Editing a nanobody against a bacterial cupin

A loop tyrosine stands out at this site on the target, a bacterial cupin: the starting nanobody surrounds it with residues from its framework and its CDR1 and CDR2 loops. CDR3 lies along a stretch of the target bearing glutamates, an arginine and a phenylalanine. All structures and outcomes here are computed predictions, not assay measurements.

Target sequence: MKKPFVIRYKGGEERFNLKDIENQGYKVKFRDFAENILSLSTPGGKLALNTHDDKLEAVTVECYPPKDIEIVVYKGSWGEAKLRNHDTIVIPPNFDHEAENISDLPVSLLISNFIVEQD

Starting nanobody: QVQLVESGGGLVQAGGSLRLSCAASGFTNTYIQFRWYRQAPGKEREWVAAIFRKGKTEYYADSVKGRFTISRDNAKNTVYLQMNSLKPEDTAVYYCNVLGWISIFHPYDYWGQGTQVTVSA

Predicted starting complex, target first:
Amino acid sequence: MKKPFVIRYKGGEERFNLKDIENQGYKVKFRDFAENILSLSTPGGKLALNTHDDKLEAVTVECYPPKDIEIVVYKGSWGEAKLRNHDTIVIPPNFDHEAENISDLPVSLLISNFIVEQD
Amino acid sequence: QVQLVESGGGLVQAGGSLRLSCAASGFTNTYIQFRWYRQAPGKEREWVAAIFRKGKTEYYADSVKGRFTISRDNAKNTVYLQMNSLKPEDTAVYYCNVLGWISIFHPYDYWGQGTQVTVSA
Repeated sequence: MKKPFVIRYKGGEERFNLKDIENQGYKVKFRDFAENILSLSTPGGKLALNTHDDKLEAVTVECYPPKDIEIVVYKGSWGEAKLRNHDTIVIPPNFDHEAENISDLPVSLLISNFIVEQD
Repeated sequence: QVQLVESGGGLVQAGGSLRLSCAASGFTNTYIQFRWYRQAPGKEREWVAAIFRKGKTEYYADSVKGRFTISRDNAKNTVYLQMNSLKPEDTAVYYCNVLGWISIFHPYDYWGQGTQVTVSA
């Protein structure tokens, strides 16, 4: 079983590569949806984001002004993961999760949903 | 193909105003984030302002709050930066930046070529 995992930003224009997801054993069929949410505008701000069924979610986080710090934590029954500016968390289908802004800056979440084949 | 074309730069006296435009083409929807950055000679590029479609929220660097206003015209895929009460320290090349999706793949940063703003004392 693959838990949610973080893709660390490596610089440049690209936040993540689809290969980072496929190397974890997912066969991506297509991108179902993409959305940008400014939802964590204050320290301690929370966003209840739930993913069900066959969708894999990749969430890229950014703070304003840009700073290379930890800005978001994702938590669930699976554990937790901290994200720095420009990092992406990948949340496979059927993992509970919530996000919290752990910085003193406004944070945006850039969400991409993919339809995947499961083993 | 994605293109970002900035315009509206120029020479202005301190206390004056300019309105920058950034026309975006090659984007197909409303999920793009527009940002303005600037870079003065010998300095690192710094973020100036951002505008988000969802939440309808604008954010500004402290150095420009109350003087600059970012706005967007979604029908034209164009973002504006209204710069008022300009100061010599606002002198820089101003860059439009878009974080968005053109492909069905993943989020990507796109940059314009920049427009020069010069504020004389």

Numbering runs sequentially along each chain, without an antibody scheme. Each mutant is built on and compared with the parent sequence, the best design so far.

1. F105M/Y108N changes CDR3, where Phe105 rests on target Leu18 and Tyr108 lies against target Glu13 and Glu14. With these edits, the binder is predicted to bind about as before. Met105 keeps the leucine contact, while Asn108 only grazes the glutamates, suggesting that neither aromatic ring is essential. The parent sequence stays.

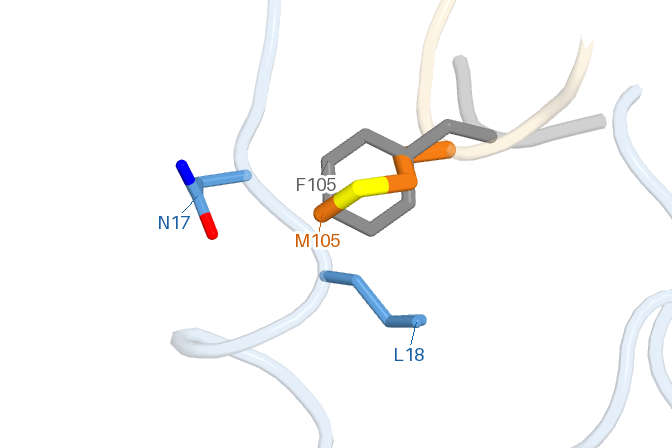
F105M beside target Asn17 and Leu18, with the old side chain gray, the new one orange and target residues blue. Only one of the repeated predictions is pictured each time, with dashes for its possible hydrogen bonds; the text goes by what most predictions agree on, which may be fewer bonds.

2. D109E lengthens a CDR3 aspartate that forms a salt bridge with target Arg15 and a backbone hydrogen bond with target Glu13. The short version: much worse predicted binding, and the edit is dropped. No reliable bound structure emerges, so there are no new contacts to inspect. Because the charge is unchanged, the position probably depends on aspartate's shorter reach.

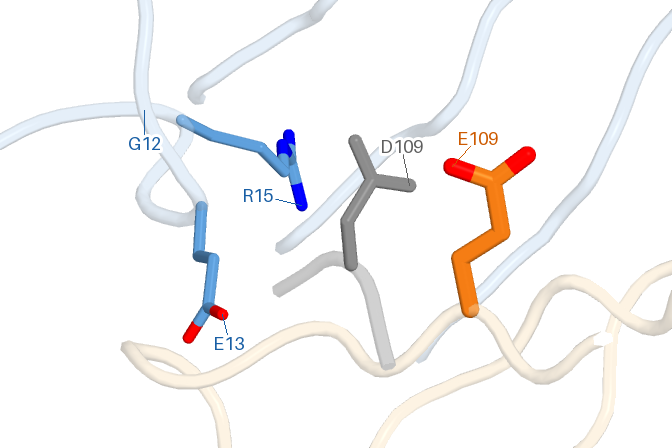
D109E with target Gly12, Glu13 and Arg15.

3. Y108R puts a positive charge where the binder's tyrosine lies against target Glu13 and Glu14. Relative to the parent sequence, it is predicted to favor complex formation strongly. Arg108 keeps both contacts and adds a salt bridge to Glu13, so complementary charge is the likely reason, although contacts also shift elsewhere. Y108R is carried forward.

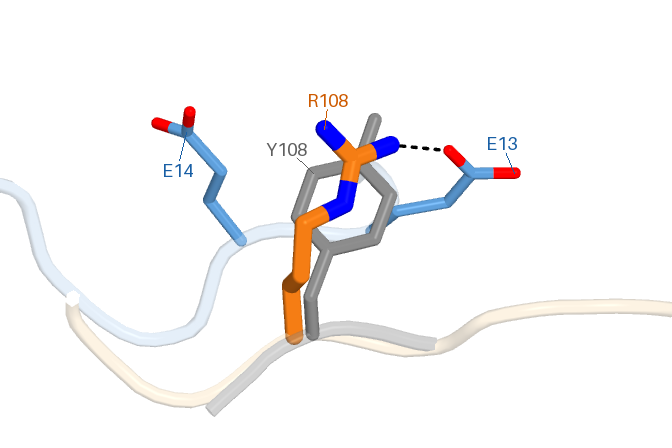
Y108R with target Glu13 and Glu14.

4. F52W enlarges a CDR2 ring that sits among target Glu35, Ile37, Tyr64 and Ser108. Once tryptophan is in place, the binder is expected to bind more loosely. Trp52 retains only Ile37, and binder Arg53 loses a backbone hydrogen bond to target Glu35. The larger ring probably fits this space poorly, and phenylalanine stays.

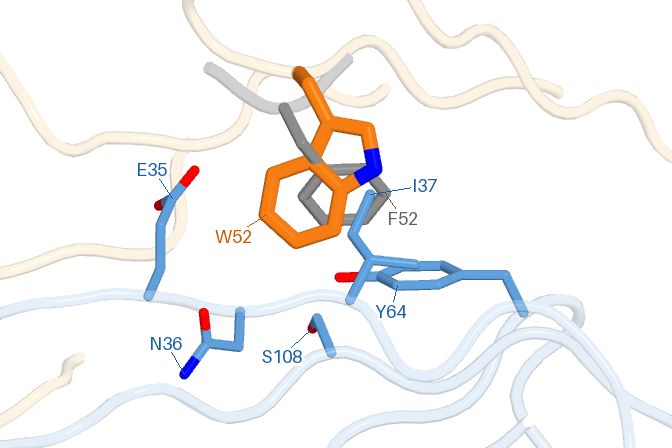
F52W with target Glu35, Ile37, Tyr64 and Ser108.

5. I32F/P107L changes Ile32 in CDR1, which has no lasting target contact, and Pro107 in CDR3, which touches target Arg15 and Phe16 and hydrogen-bonds to the Arg15 backbone. In brief, predicted binding improves. Leu107 adds a backbone bond with target Phe16 and reaches target Phe33 and Thr60, while binder Phe32 finds no steady partner. Leucine offers the backbone NH that proline lacks, a plausible explanation, though neither edit is tested alone. Both are kept.

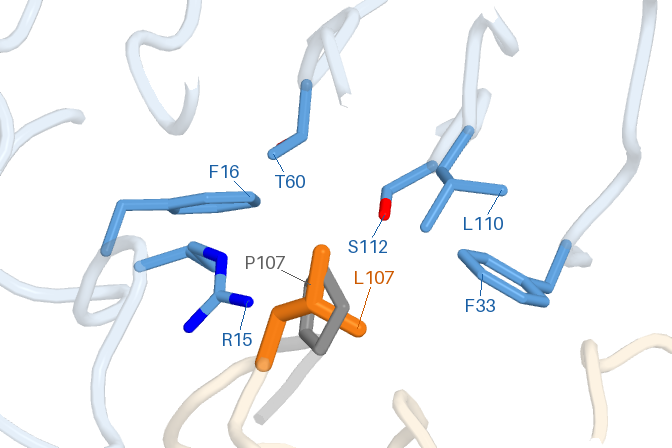
P107L with target Arg15, Phe16, Phe33 and Thr60.

6. F52G/R108Y removes the binder's ring from among target Glu35, Ile37, Tyr64 and Ser108, and restores tyrosine where arginine meets target Glu13 and Glu14. Against the parent sequence, the pair is computed to disfavor complex formation sharply. Gly52 merely brushes Glu35, and Tyr108 touches both glutamates without offering a positive charge. Lost packing and lost attraction may both contribute, and neither edit is kept.

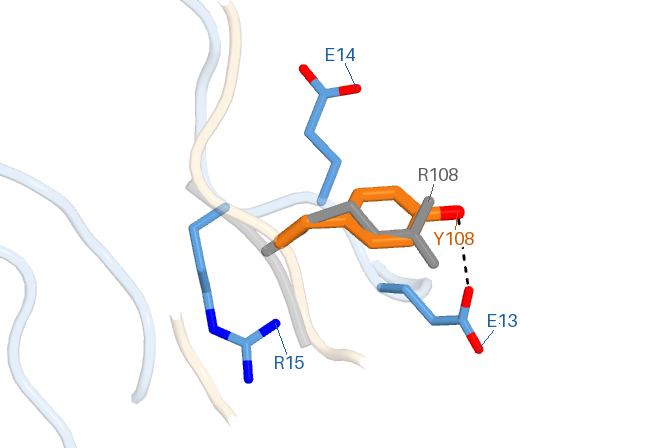
R108Y with target Glu13, Glu14 and Arg15.

7. R108K exchanges the binder's arginine beside target Glu13 and Glu14 for lysine. After the swap, modelled binding is about as tight as before. Lys108 forms a salt bridge with Glu13 but no longer touches Glu14, suggesting that charge matters more here than exact shape. The parent sequence retains arginine.

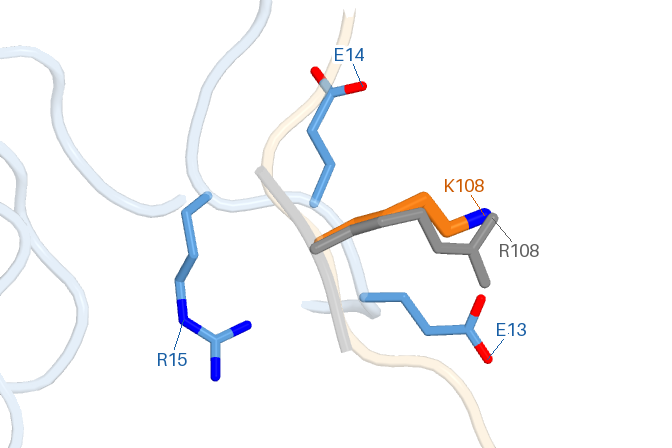
R108K with target Glu13, Glu14 and Arg15.

8. Q33I/F105L replaces binder Gln33, which hydrogen-bonds to target Glu35 and touches target Leu110, and binder Phe105, whose backbone bonds to target Leu18. The prediction, in short, is better binding. Ile33 keeps the Leu110 contact without the hydrogen bond, and Leu105 keeps the backbone bond. Binder Phe32 now reaches target Leu110 and Ile111, although some contacts with target Tyr64 disappear. Improved hydrophobic packing may explain the gain, but the credit cannot be divided. Both edits go forward.

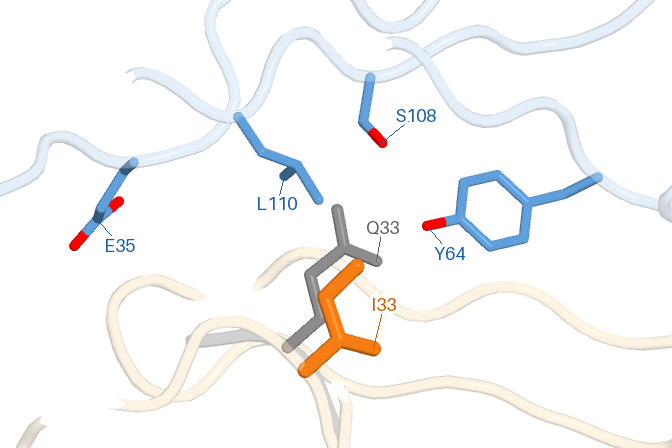
Q33I with target Glu35, Tyr64, Ser108 and Leu110.

9. K54D reverses the charge of a CDR2 lysine resting against target Glu35. Compared with the parent sequence, it is predicted to disfavor complex formation. Asp54 holds no steady contact, and binder Phe32 loses target Ile111. A short acidic side chain is probably repelled by the glutamate, so lysine stays.

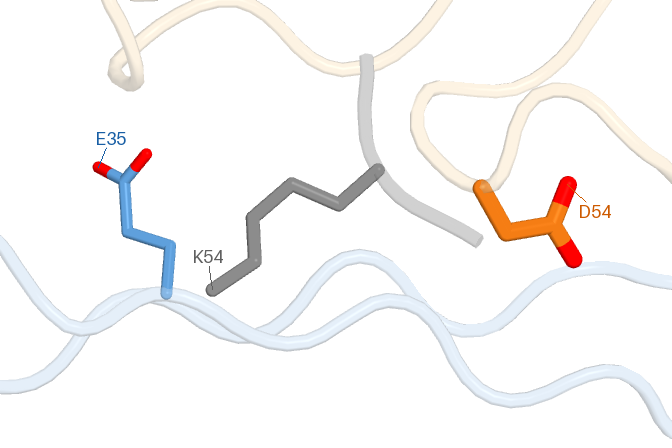
K54D with target Glu35.

10. N29L makes a CDR1 position hydrophobic where asparagine only skims target Phe33. With leucine installed, the binder is expected to bind much as before. Leu29 settles against target Phe30, and binder Thr30 and Trp101 pick up target Phe33. These added contacts bring no clear benefit, for reasons the structure leaves open, and the edit is set aside.

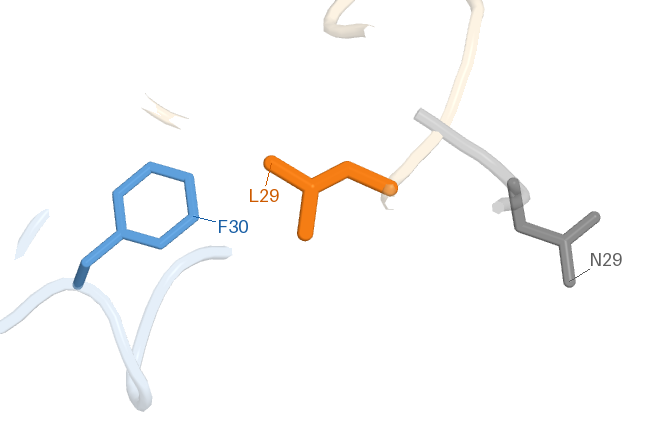
N29L with target Phe30, the old binder overlaid on the new pose.

11. F32M/G55T alters binder Phe32, now nestled against target Phe33, Leu110 and Ile111, and Gly55 in CDR2, which has no stable contact. The short version: worse predicted binding. Met32 loses Ile111, while Thr55 gains a backbone hydrogen bond to target Glu35. Methionine may fill the hydrophobic patch less well, or CDR2 may need glycine's flexibility. Neither edit is kept.

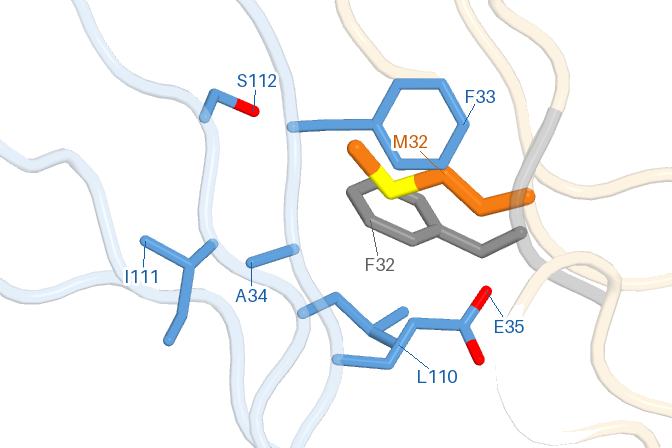
F32M with target Phe33, Leu110 and Ile111.

12. K54D/W101L pairs the charge reversal beside target Glu35 with a change to CDR3's Trp101, which touches target Phe16, Phe30 and Phe114 and hydrogen-bonds to target Ser112. Relative to the parent sequence, modelled complex formation is less favorable. Asp54 loses its contact, and Leu101 only grazes Ser112. The lost aromatic packing looks costly, but K54D is unfavorable alone, so the share due to W101L is uncertain. Both are dropped.

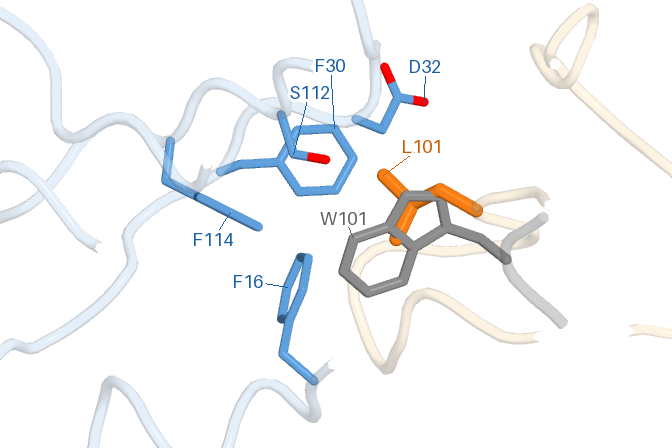
W101L with target Phe16, Phe30, Ser112 and Phe114.

13. K54D/L105G again replaces the lysine at target Glu35 and strips the side chain from binder Leu105, whose backbone bonds to target Leu18. With both edits, the binder is predicted to hold the target more loosely. Gly105 preserves that bond, but Asp54 disengages and binder Arg35 loses its salt bridge to target Glu62. K54D alone could account for the decline. The parent sequence stands.

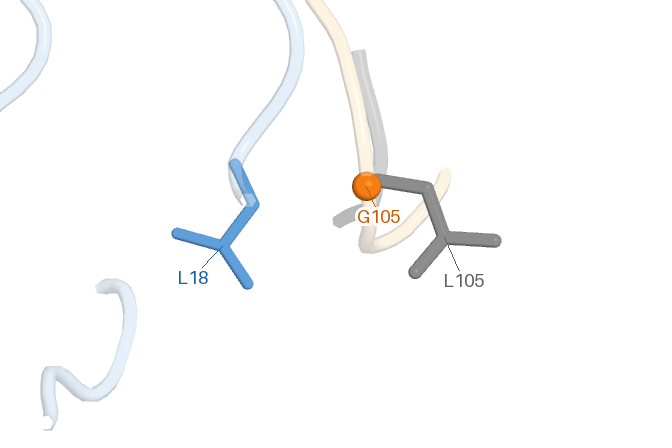
L105G, from K54D/L105G, with target Leu18.

14. N29L/L105G changes binder Asn29, at the edge of target Phe33, and binder Leu105, the backbone partner of target Leu18. In short, expected binding worsens. Leu29 scarcely reaches Phe33 and Gly105 keeps its bond, so the contacts do not explain the result. Since N29L alone is about neutral, suspicion falls on glycine, which may leave CDR3 too flexible. Neither edit is adopted.

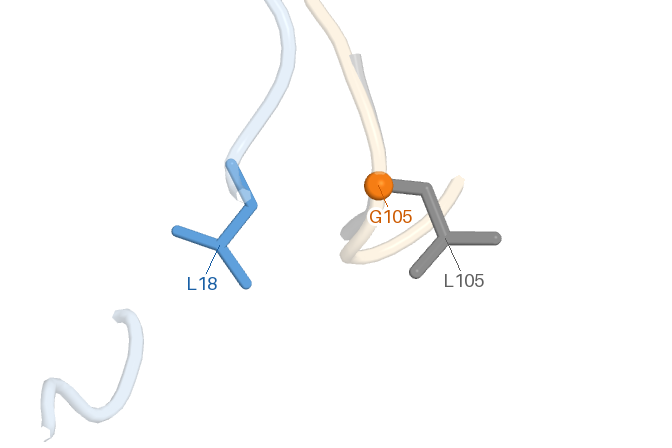
L105G, from N29L/L105G, with target Leu18.

15. A50W/Y59T redistributes bulk in CDR2, where Ala50 touches target Tyr64, and Tyr59 lies against target Tyr64 and Pro106 while hydrogen-bonding to target Ser39. Next to the parent sequence, the mutant is computed to disfavor complex formation heavily. Trp50 reaches target Ile37 and Tyr64, but Thr59 keeps none of the tyrosine's contacts, and binder Phe32 leaves target Leu110 and Ile111. Crowding by tryptophan, loss of the tyrosine, or both may be responsible. The pair is discarded.

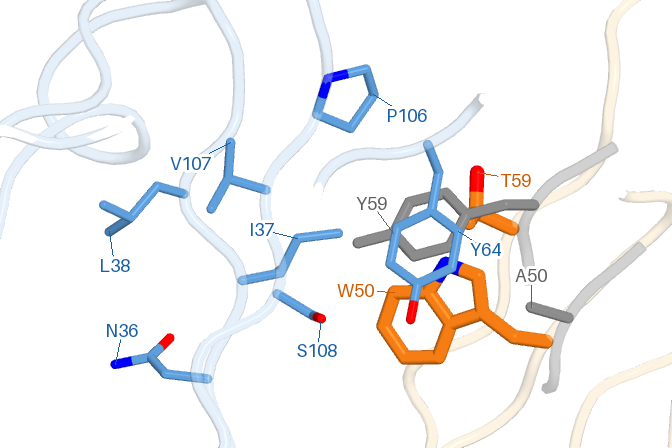
A50W/Y59T with target Ile37, Tyr64 and Pro106.

16. F52I/W101L replaces binder Phe52, now against target Asn36 and Ser108, and binder Trp101, set among target Phe16, Phe30, Ser112 and Phe114. Once these edits are made, predicted binding is looser. Ile52 touches only target Ile37, and Leu101 only target Arg31. The smaller aliphatic side chains seem unable to reproduce the rings' packing, though their effects cannot be separated. Neither is kept.

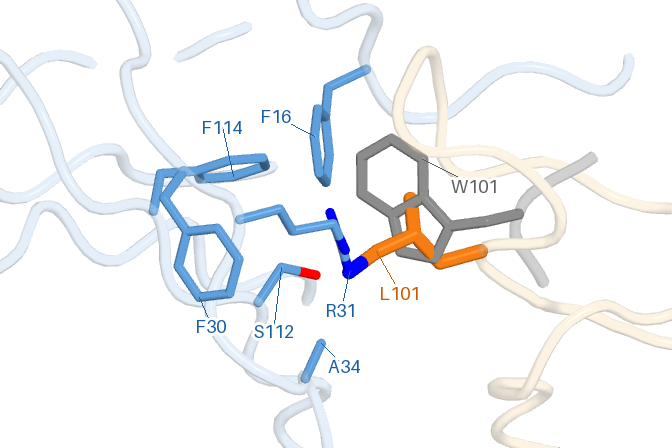
W101L with target Phe16, Phe30, Arg31, Ser112 and Phe114.

The best design overall carries I32F/Q33I/F105L/P107L/Y108R. It is predicted to bind far better than the starting nanobody, and its interface is modelled with confidence.

Final nanobody: QVQLVESGGGLVQAGGSLRLSCAASGFTNTYFIFRWYRQAPGKEREWVAAIFRKGKTEYYADSVKGRFTISRDNAKNTVYLQMNSLKPEDTAVYYCNVLGWISILHLRDYWGQGTQVTVSA

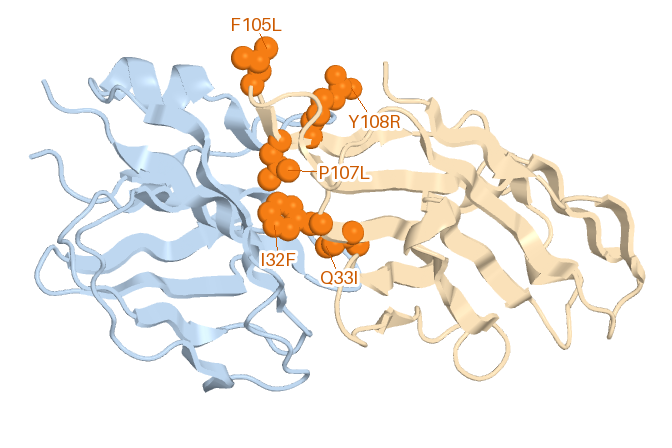
The final complex, with the target pale blue, the binder pale orange and side chains that differ from the start as orange spheres.

The predictions favor a CDR3 that pairs its backbone with the target's between Glu13 and Leu18. Within that loop, binder position 108 does best with a positive charge, arginine or lysine, beside target Glu13, and position 109 with aspartate facing target Arg15. Leucine suits binder positions 105 and 107, although each arrived alongside another edit.

Elsewhere, the predictions favor well-fitted hydrophobic packing: binder Phe32 and Ile33 over target Leu110, binder Trp101 among the target's phenylalanines, and binder Ala50 and Tyr59 around target Tyr64. These preferences rest on paired edits. Single edits more directly support phenylalanine over tryptophan at binder position 52, and lysine over aspartate at 54.

The changes to avoid in the binder, by the same predictions, are a longer acid at 109, a negative charge beside target Glu35, extra bulk at 52 and probably at 50, and probably glycine at 105 or loss of the rings at 52, 59 and 101.